User: How does this nanobody sit on its target, a bacterial CXXX repeat peptide modification system protein?

Target: MRNQEDWKACRTCKKHGKKELVGQVTPEERDEIRFLYERKNGLLELSLTLNKLPEQELENSGLYHKLVHDISDISARFQRWWDEKSQTYRWKNVDGGSWEIDFDSCNIFLRQ

Starting nanobody: EVQLVESGGGLVQAGGSLRLSCVASGIINSKSVMAWYRQPPGNERDWVATILGKGAEYADSVKGRFTVSRDNAKNTLYLQMNSLEPEDTATYYCWDINRNIWGQGTLVTVSS

Co-folded model of the target and the binder:
Amino acid sequence: MRNQEDWKACRTCKKHGKKELVGQVTPEERDEIRFLYERKNGLLELSLTLNKLPEQELENSGLYHKLVHDISDISARFQRWWDEKSQTYRWKNVDGGSWEIDFDSCNIFLRQ
Amino acid sequence: EVQLVESGGGLVQAGGSLRLSCVASGIINSKSVMAWYRQPPGNERDWVATILGKGAEYADSVKGRFTVSRDNAKNTLYLQMNSLEPEDTATYYCWDINRNIWGQGTLVTVSS
């Protein structure tokens, strides 16, 4: 099996774009962002389920209002982690690029 | 492939109004959770508002003055800003929370 960090085959692949290793976080920091990521995704999946309801039922649901609040809170915490770590570590960035983390390796990649 | 493009920013005197638009350039889930954030000069991004369906939550600093809305037919998110104050000066960003896609921002300057 080819090394996952050496994606030479992906350099010719238009679908995925190119990614570059630009840094690493600690396992504790990785655990923080993994928790936020998983919580955020769980709330977003719940929102998709609620969106299957007619709008009148959705508007009357106490769960709906709490969901919007919780998504707002977790999303803000998720983005704050990225802002704070990027300031601390000063990872390379470019216009139009985005950072991503590999939870297994704790590596930070820049995707363009 | 989906991009968000904000517009409607500019220079306005205190007490004035502006309406910002955020248009998706591609197929977007019209039921996505969307948000507005702002970044004052020299400061971190601050949460402004989040919308899911017709439900919305607002930061305390903008409640009663700002209204977020969505036109699903146009794939457009709006932020109506009234009673603007100099402290509202910032670059405003829209965010598709489900897809983790940010727009490039539109500058709002409120002069006294």

Reply: It lies across a helical surface. With each chain numbered sequentially, binder V33 and I97 cover target L44 and I71, while binder L52 in CDR2 rests against target S47, Y64 and V68. Binder T50 hydrogen-bonds to target S72, and binder Y37, W47, W95 and W102 line the target helix from S72 to Q79. All structures and binding effects here are computed, and only experiments could confirm them.

User: Do K31H, L52G, K54N and E57Q in the binder help or hurt?

Reply: They hurt badly, by prediction. No reliable pose emerges, so the new contacts are unknown. Glycine removes the leucine side chain that covers target Y64 and V68, a plausible cost, though the replacements aren't separated.

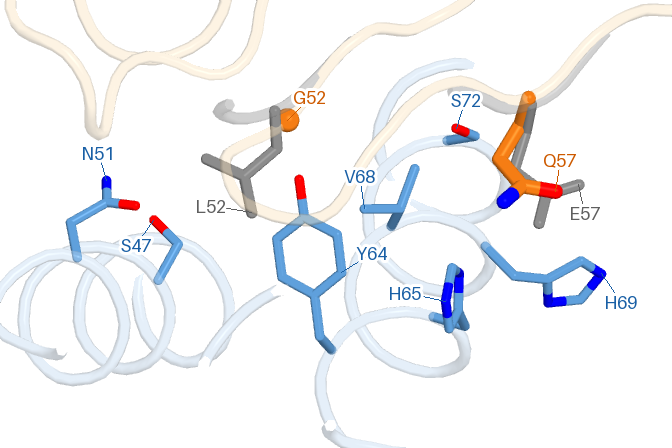
E57Q and L52G overlaid on the earlier pose near target Y64 and V68, with old side chains gray, new ones orange and target residues blue. Only one of the repeated predictions is pictured each time, with dashes for its possible hydrogen bonds; the discussion ignores those that don't recur across predictions.

User: Which binds more tightly, the start or a design with V33R, L52P, I97V and N98Y?

Reply: The start, by a wide predicted margin. The variant cannot be placed with confidence. Arginine may put charge against hydrophobic target L44 and I71, and proline could disturb binder L52's backbone hydrogen bond to target Y64.

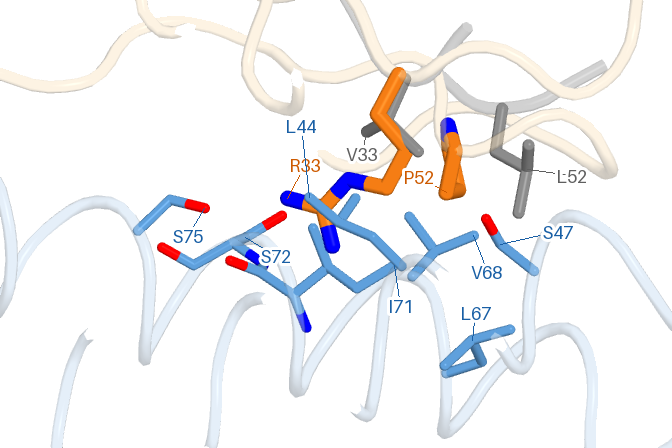
V33R and L52P overlaid on the earlier pose near target L44, V68 and I71.

User: I'm thinking about N29D with I97F. Worth it?

Reply: Probably not; binding is predicted to fall sharply, and the pose is uncertain. Binder N29 has no steady contact, whereas I97 nestles among target L44, I71 and S75, where a phenyl ring may fit poorly.

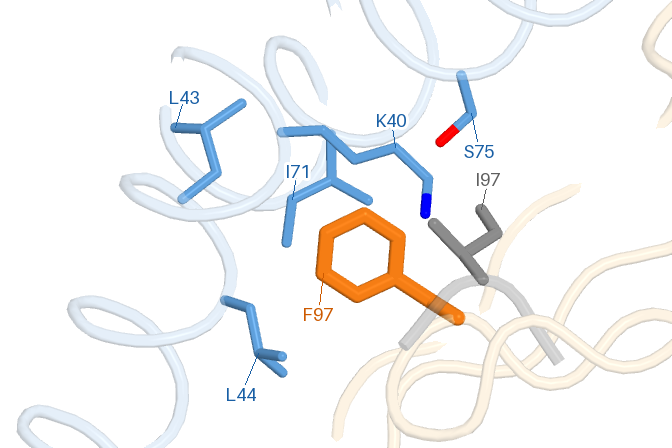
I97F beside target K40, L44, I71 and S75.

User: Would K31R, L52E, E57K and N100V weaken or strengthen the grip?

Reply: Weaken it greatly, the predictions say, leaving no dependable pose. One possible reason is that L52E brings a carboxylate to the nonpolar patch around target Y64 and V68.

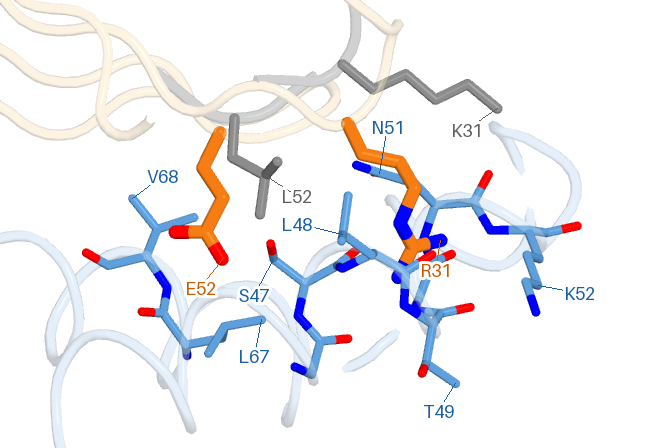
K31R and L52E overlaid on the earlier pose near target S47, N51 and V68.

User: True or false: N29G, T50I, W95R and I97F strengthen binding.

Reply: False; predicted binding gets much weaker. The new contacts are unresolved, but isoleucine lacks threonine's hydroxyl for bonding to target S72, and arginine removes the broad ring lying on target S75 and Q79.

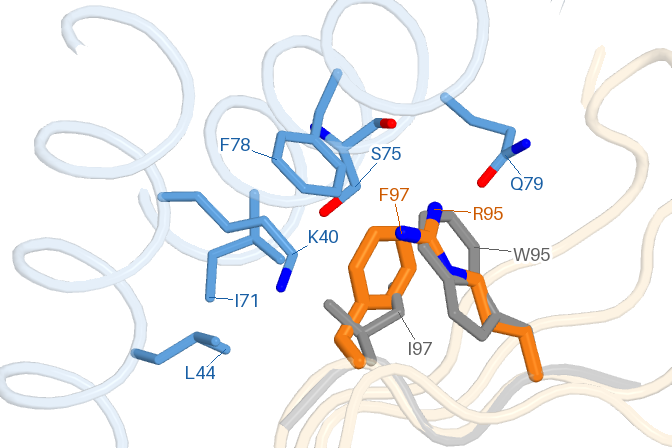
I97F and W95R overlaid on the earlier pose near target L44, S75 and Q79.

User: My colleague thinks a design with V33A, L52V, G53N and E57D binds more poorly than the start. Does it?

Reply: No, it is predicted to bind far more strongly and becomes the current lead. The pose shifts. Where binder E57 leans on target V68, the shorter D57 hydrogen-bonds to target H69 and S72. Binder N53 reaches target N51, and binder V52 meets target V68 and I71, although A33 gives up most of valine's contact. The new polar bonds may drive the gain, but no replacement is isolated.

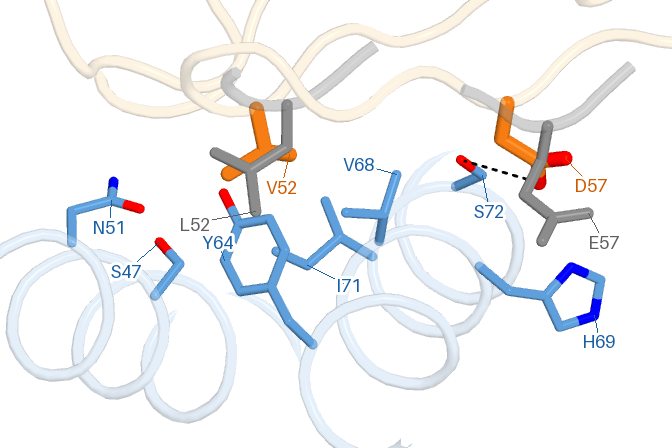
L52V and E57D beside target V68, H69, I71 and S72.

User: Do V52L, A56K, N98S and N100D help or hurt the current lead?

Reply: Neither; predicted binding is similar, so the lead stays. In a shifted pose, binder L52 trades target I71 for S47 and Y64. Binder S98 only grazes target L44, which asparagine rests on, while binder D100 hydrogen-bonds to target R11's backbone. These changes may cancel.

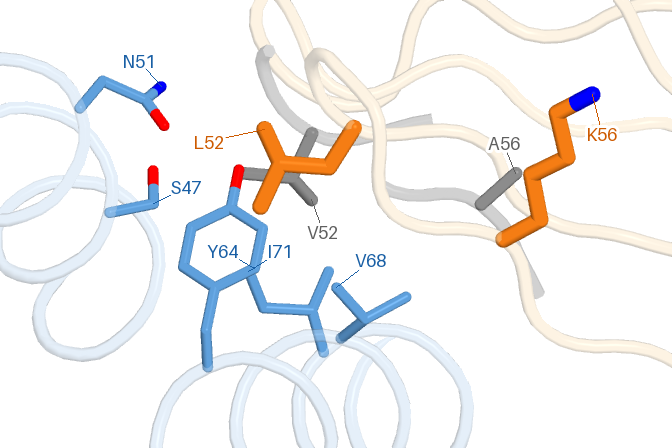
V52L and A56K beside target S47, Y64, V68 and I71.

User: Compare the current lead with its V52K, N53S, G55M and N100S variant. Which binds more tightly?

Reply: The lead, by far, in the predictions. The variant has no trustworthy pose. Lysine may be costly to bury where binder V52 meets target V68 and I71.

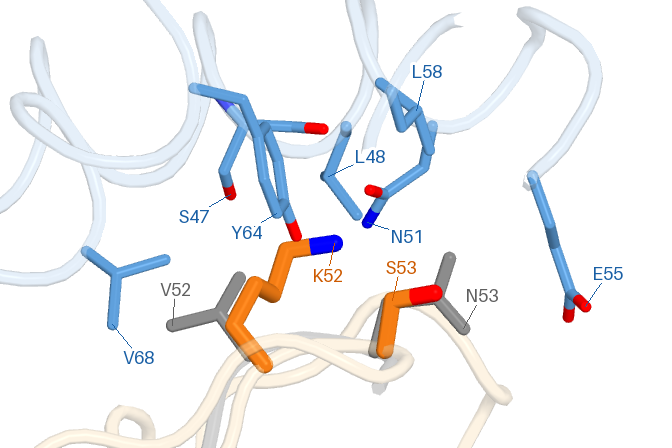
V52K and N53S overlaid on the earlier pose near target N51, Y64 and V68.

User: Are N53V and D57N worth making?

Reply: Probably not; binding is predicted to fall. Binder V53 still touches target N51, but binder N57 loses aspartate's hydrogen bonds to target H69 and S72. That suggests the carboxylate matters, though N53V could contribute.

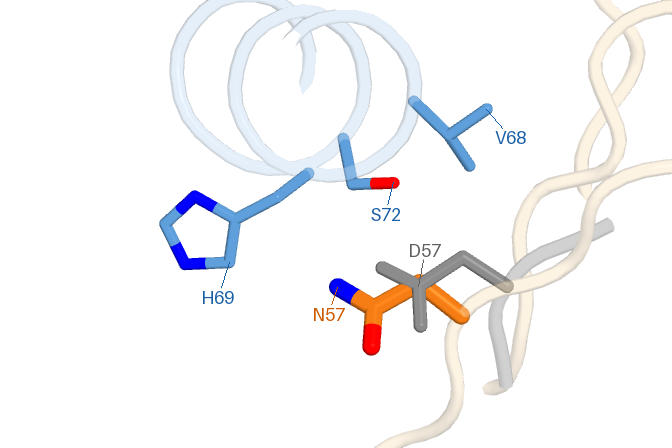
D57N beside target V68, H69 and S72.

User: Would T50H with G55L loosen or tighten the grip?

Reply: It is expected to loosen considerably. Binder H50 keeps the hydrogen bond to target S72, and binder L55 adds contact with target Y64, H65 and V68. However, the pose shifts, separating binder V52 from target I71 and binder W95 from target F78, and breaking binder I97's backbone bond to target K40. The added bulk may push the nanobody out of place.

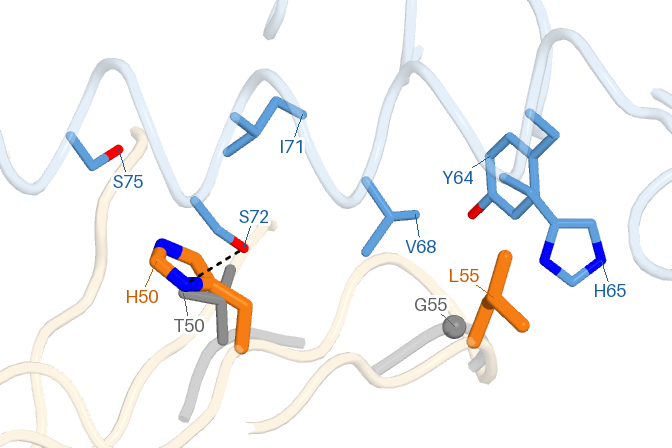
T50H and G55L beside target Y64, H65, V68 and S72.

User: True or false: K54E, G55K, I97V and N98P improve binding.

Reply: False; computed binding drops steeply, with no clear pose. Binder K54 forms a salt bridge with target E55, which glutamate would likely repel. The CDR3 replacements could also disturb packing around target K40 and L44.

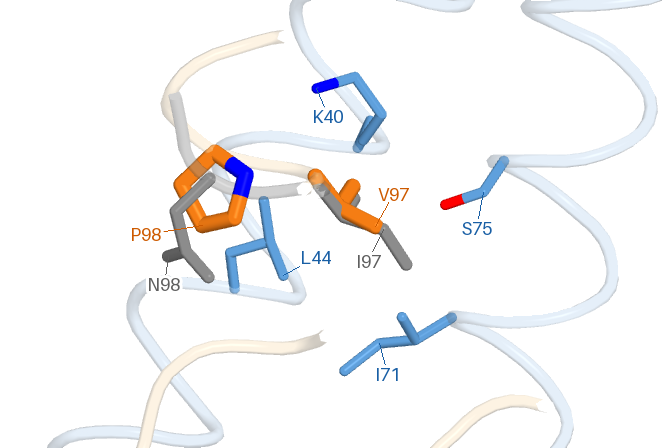
I97V and N98P overlaid on the earlier pose near target K40 and L44.

User: Is it true, as my colleague thinks, that K31R, T50L, N53D and D57L give poorer binding than the current lead?

Reply: Yes, far poorer by prediction. The pose is unresolved, but leucine side chains cannot reproduce the hydrogen bonds from binder T50 to target S72, or from binder D57 to target H69 and S72.

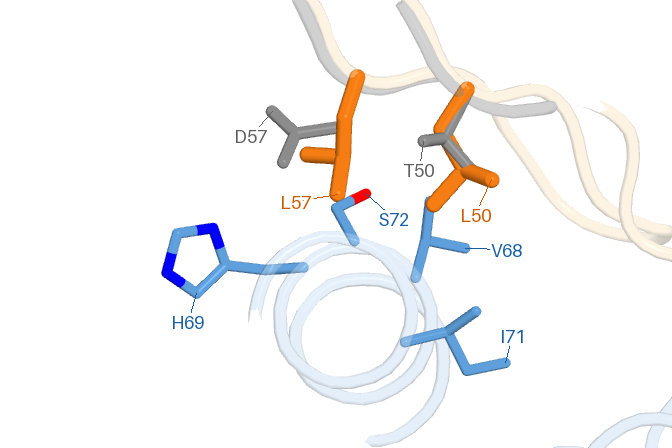
D57L and T50L overlaid on the earlier pose near target H69 and S72.

User: Does V52L with G55V help or hurt?

Reply: It helps predicted binding, and this design becomes the current lead. Where glycine hardly makes contact, binder V55 fits against target E59, Y64, H65 and V68. Binder L52 covers target Y64 and V68, while binder K54 loses its salt bridge to target E55. V52L also appears in an earlier neutral design, so V55 seems the likelier contributor, though this is unproven.

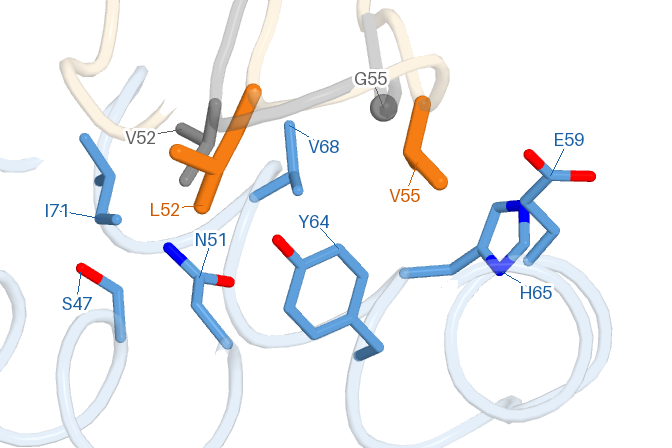
V52L and G55V beside target E59, Y64, H65 and V68.

User: Which holds tighter, the current lead or a design with K54Y, V55Q, A56W and N100R?

Reply: The lead is predicted to hold much tighter. The variant finds no convincing pose. Glutamine may spoil valine's fit against target Y64, H65 and V68, and the flanking aromatics could crowd the loop.

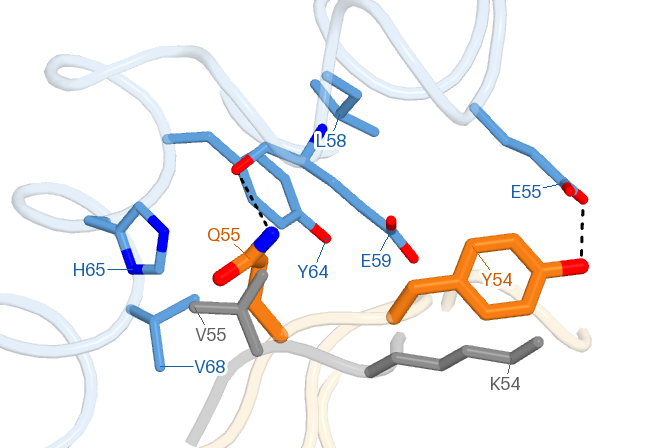
V55Q and K54Y beside target E59, Y64, H65 and V68.

User: I'm considering K31L and N53Q. Worth it?

Reply: Not for binding; little change is expected, and the lead stays. Binder L31 loses lysine's contact with target N51. Binder Q53 touches that residue but lacks asparagine's hydrogen bonds to target N51 and Y64. New packing elsewhere, on target I71 and E55, may compensate.

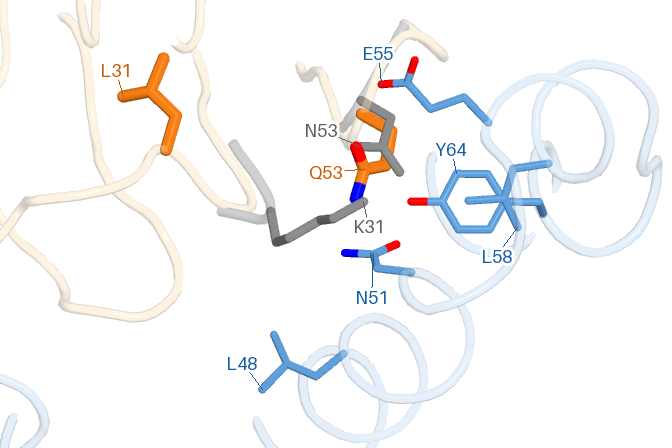
N53Q and K31L beside target L48, N51 and Y64.

User: Would L52I, V55T, D57Y and I97Y weaken or strengthen the grip?

Reply: Weaken it severely, as modelled. The nanobody adopts a different pose: binder 97 moves from target L44 and S75 to S47, N51, V68 and I71, while the replaced CDR2 residues gather around target E59. New hydrogen bonds form, but apparently cannot make up for the old arrangement, including binder D57's bonds to target H69 and S72.

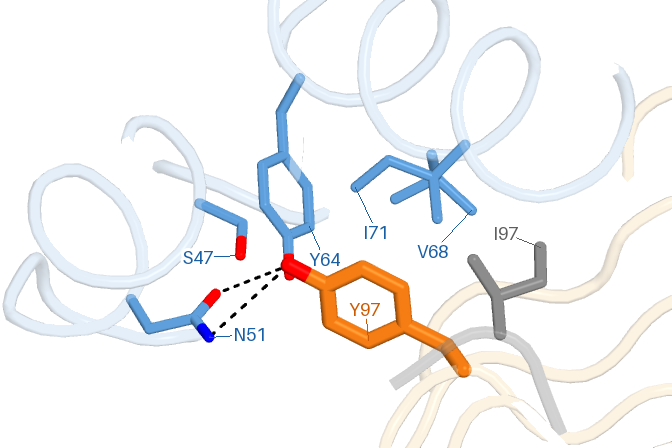
I97Y near target S47, N51, V68 and I71, with the old binder overlaid on the new pose.

User: True or false: K31D, S32N, K54V and A56K strengthen binding.

Reply: True, predicted binding improves, making this the current lead. Binder D31 still hydrogen-bonds to target N51 and adds contact with target L48. Binder V54 touches target E55 as well as E59, and binder W95 regains target F78. Binder N32 and K56 make no steady contact. Broader packing may explain the gain, but the credit cannot be divided.

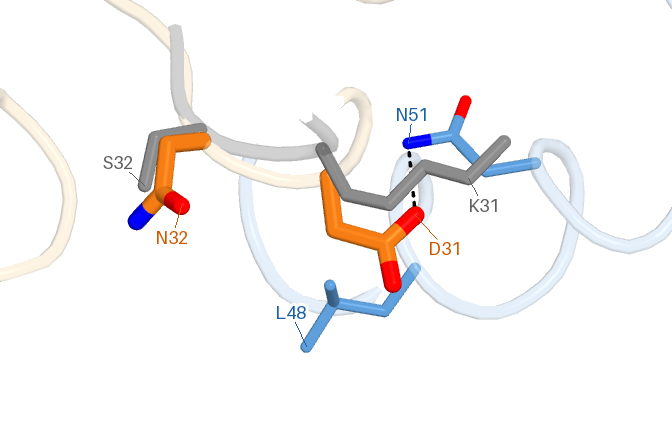
K31D and S32N beside target L48 and N51.

User: My colleague expects D31K with N100D to bind more poorly than the current lead. Is that so?

Reply: No, predicted binding is comparable, so the lead stays. Binder K31 loses target L48 but keeps a backbone hydrogen bond with target N51. Binder 100 goes from brushing target F78 to bonding with target R2's backbone, possibly offsetting that loss.

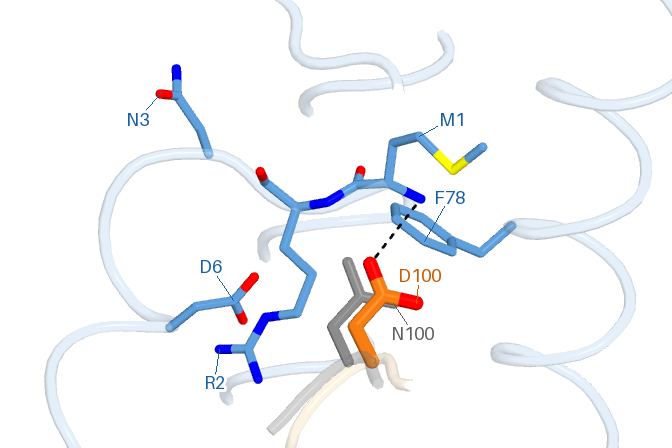
N100D beside target R2 and F78.

User: Which design is best overall?

Reply: The current lead, predicted to bind far better than the start. It carries K31D, S32N, V33A, G53N, K54V, G55V, A56K and E57D, with leucine restored at 52.

Final nanobody: EVQLVESGGGLVQAGGSLRLSCVASGIINSDNAMAWYRQPPGNERDWVATILNVVKDYADSVKGRFTVSRDNAKNTLYLQMNSLEPEDTATYYCWDINRNIWGQGTLVTVSS

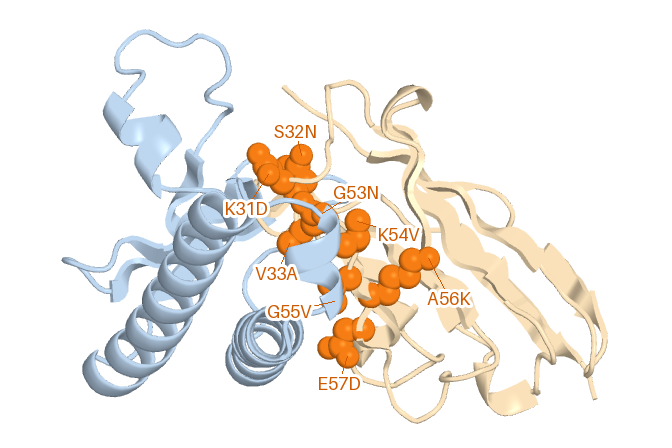
The final complex, with the target pale blue, the binder pale orange and side chains that differ from the start as orange spheres.

User: What does this target want from a binder?

Reply: The predictions favor a CDR2 that covers target Y64 and V68 with nonpolar side chains: leucine or valine at binder 52, and valine at 55. Beside that patch they favor short polar partners, binder T50 for target S72 and binder D57 for target H69 and S72. In CDR3, binder I97 covers target L44 and S75, and binder W95 lies against target K40, S75 and F78. Framework aromatics extend the interface, and binder E44 and D46 form salt bridges with target R80. Binder positions 31 and 100 appear more tolerant.

Because the replacements come in groups, what to avoid is an inference. The predictions disfavor designs with charge, glycine or proline at binder 52, larger side chains at 50, long ones at 55, loss of the acid at 57, or replacement of I97.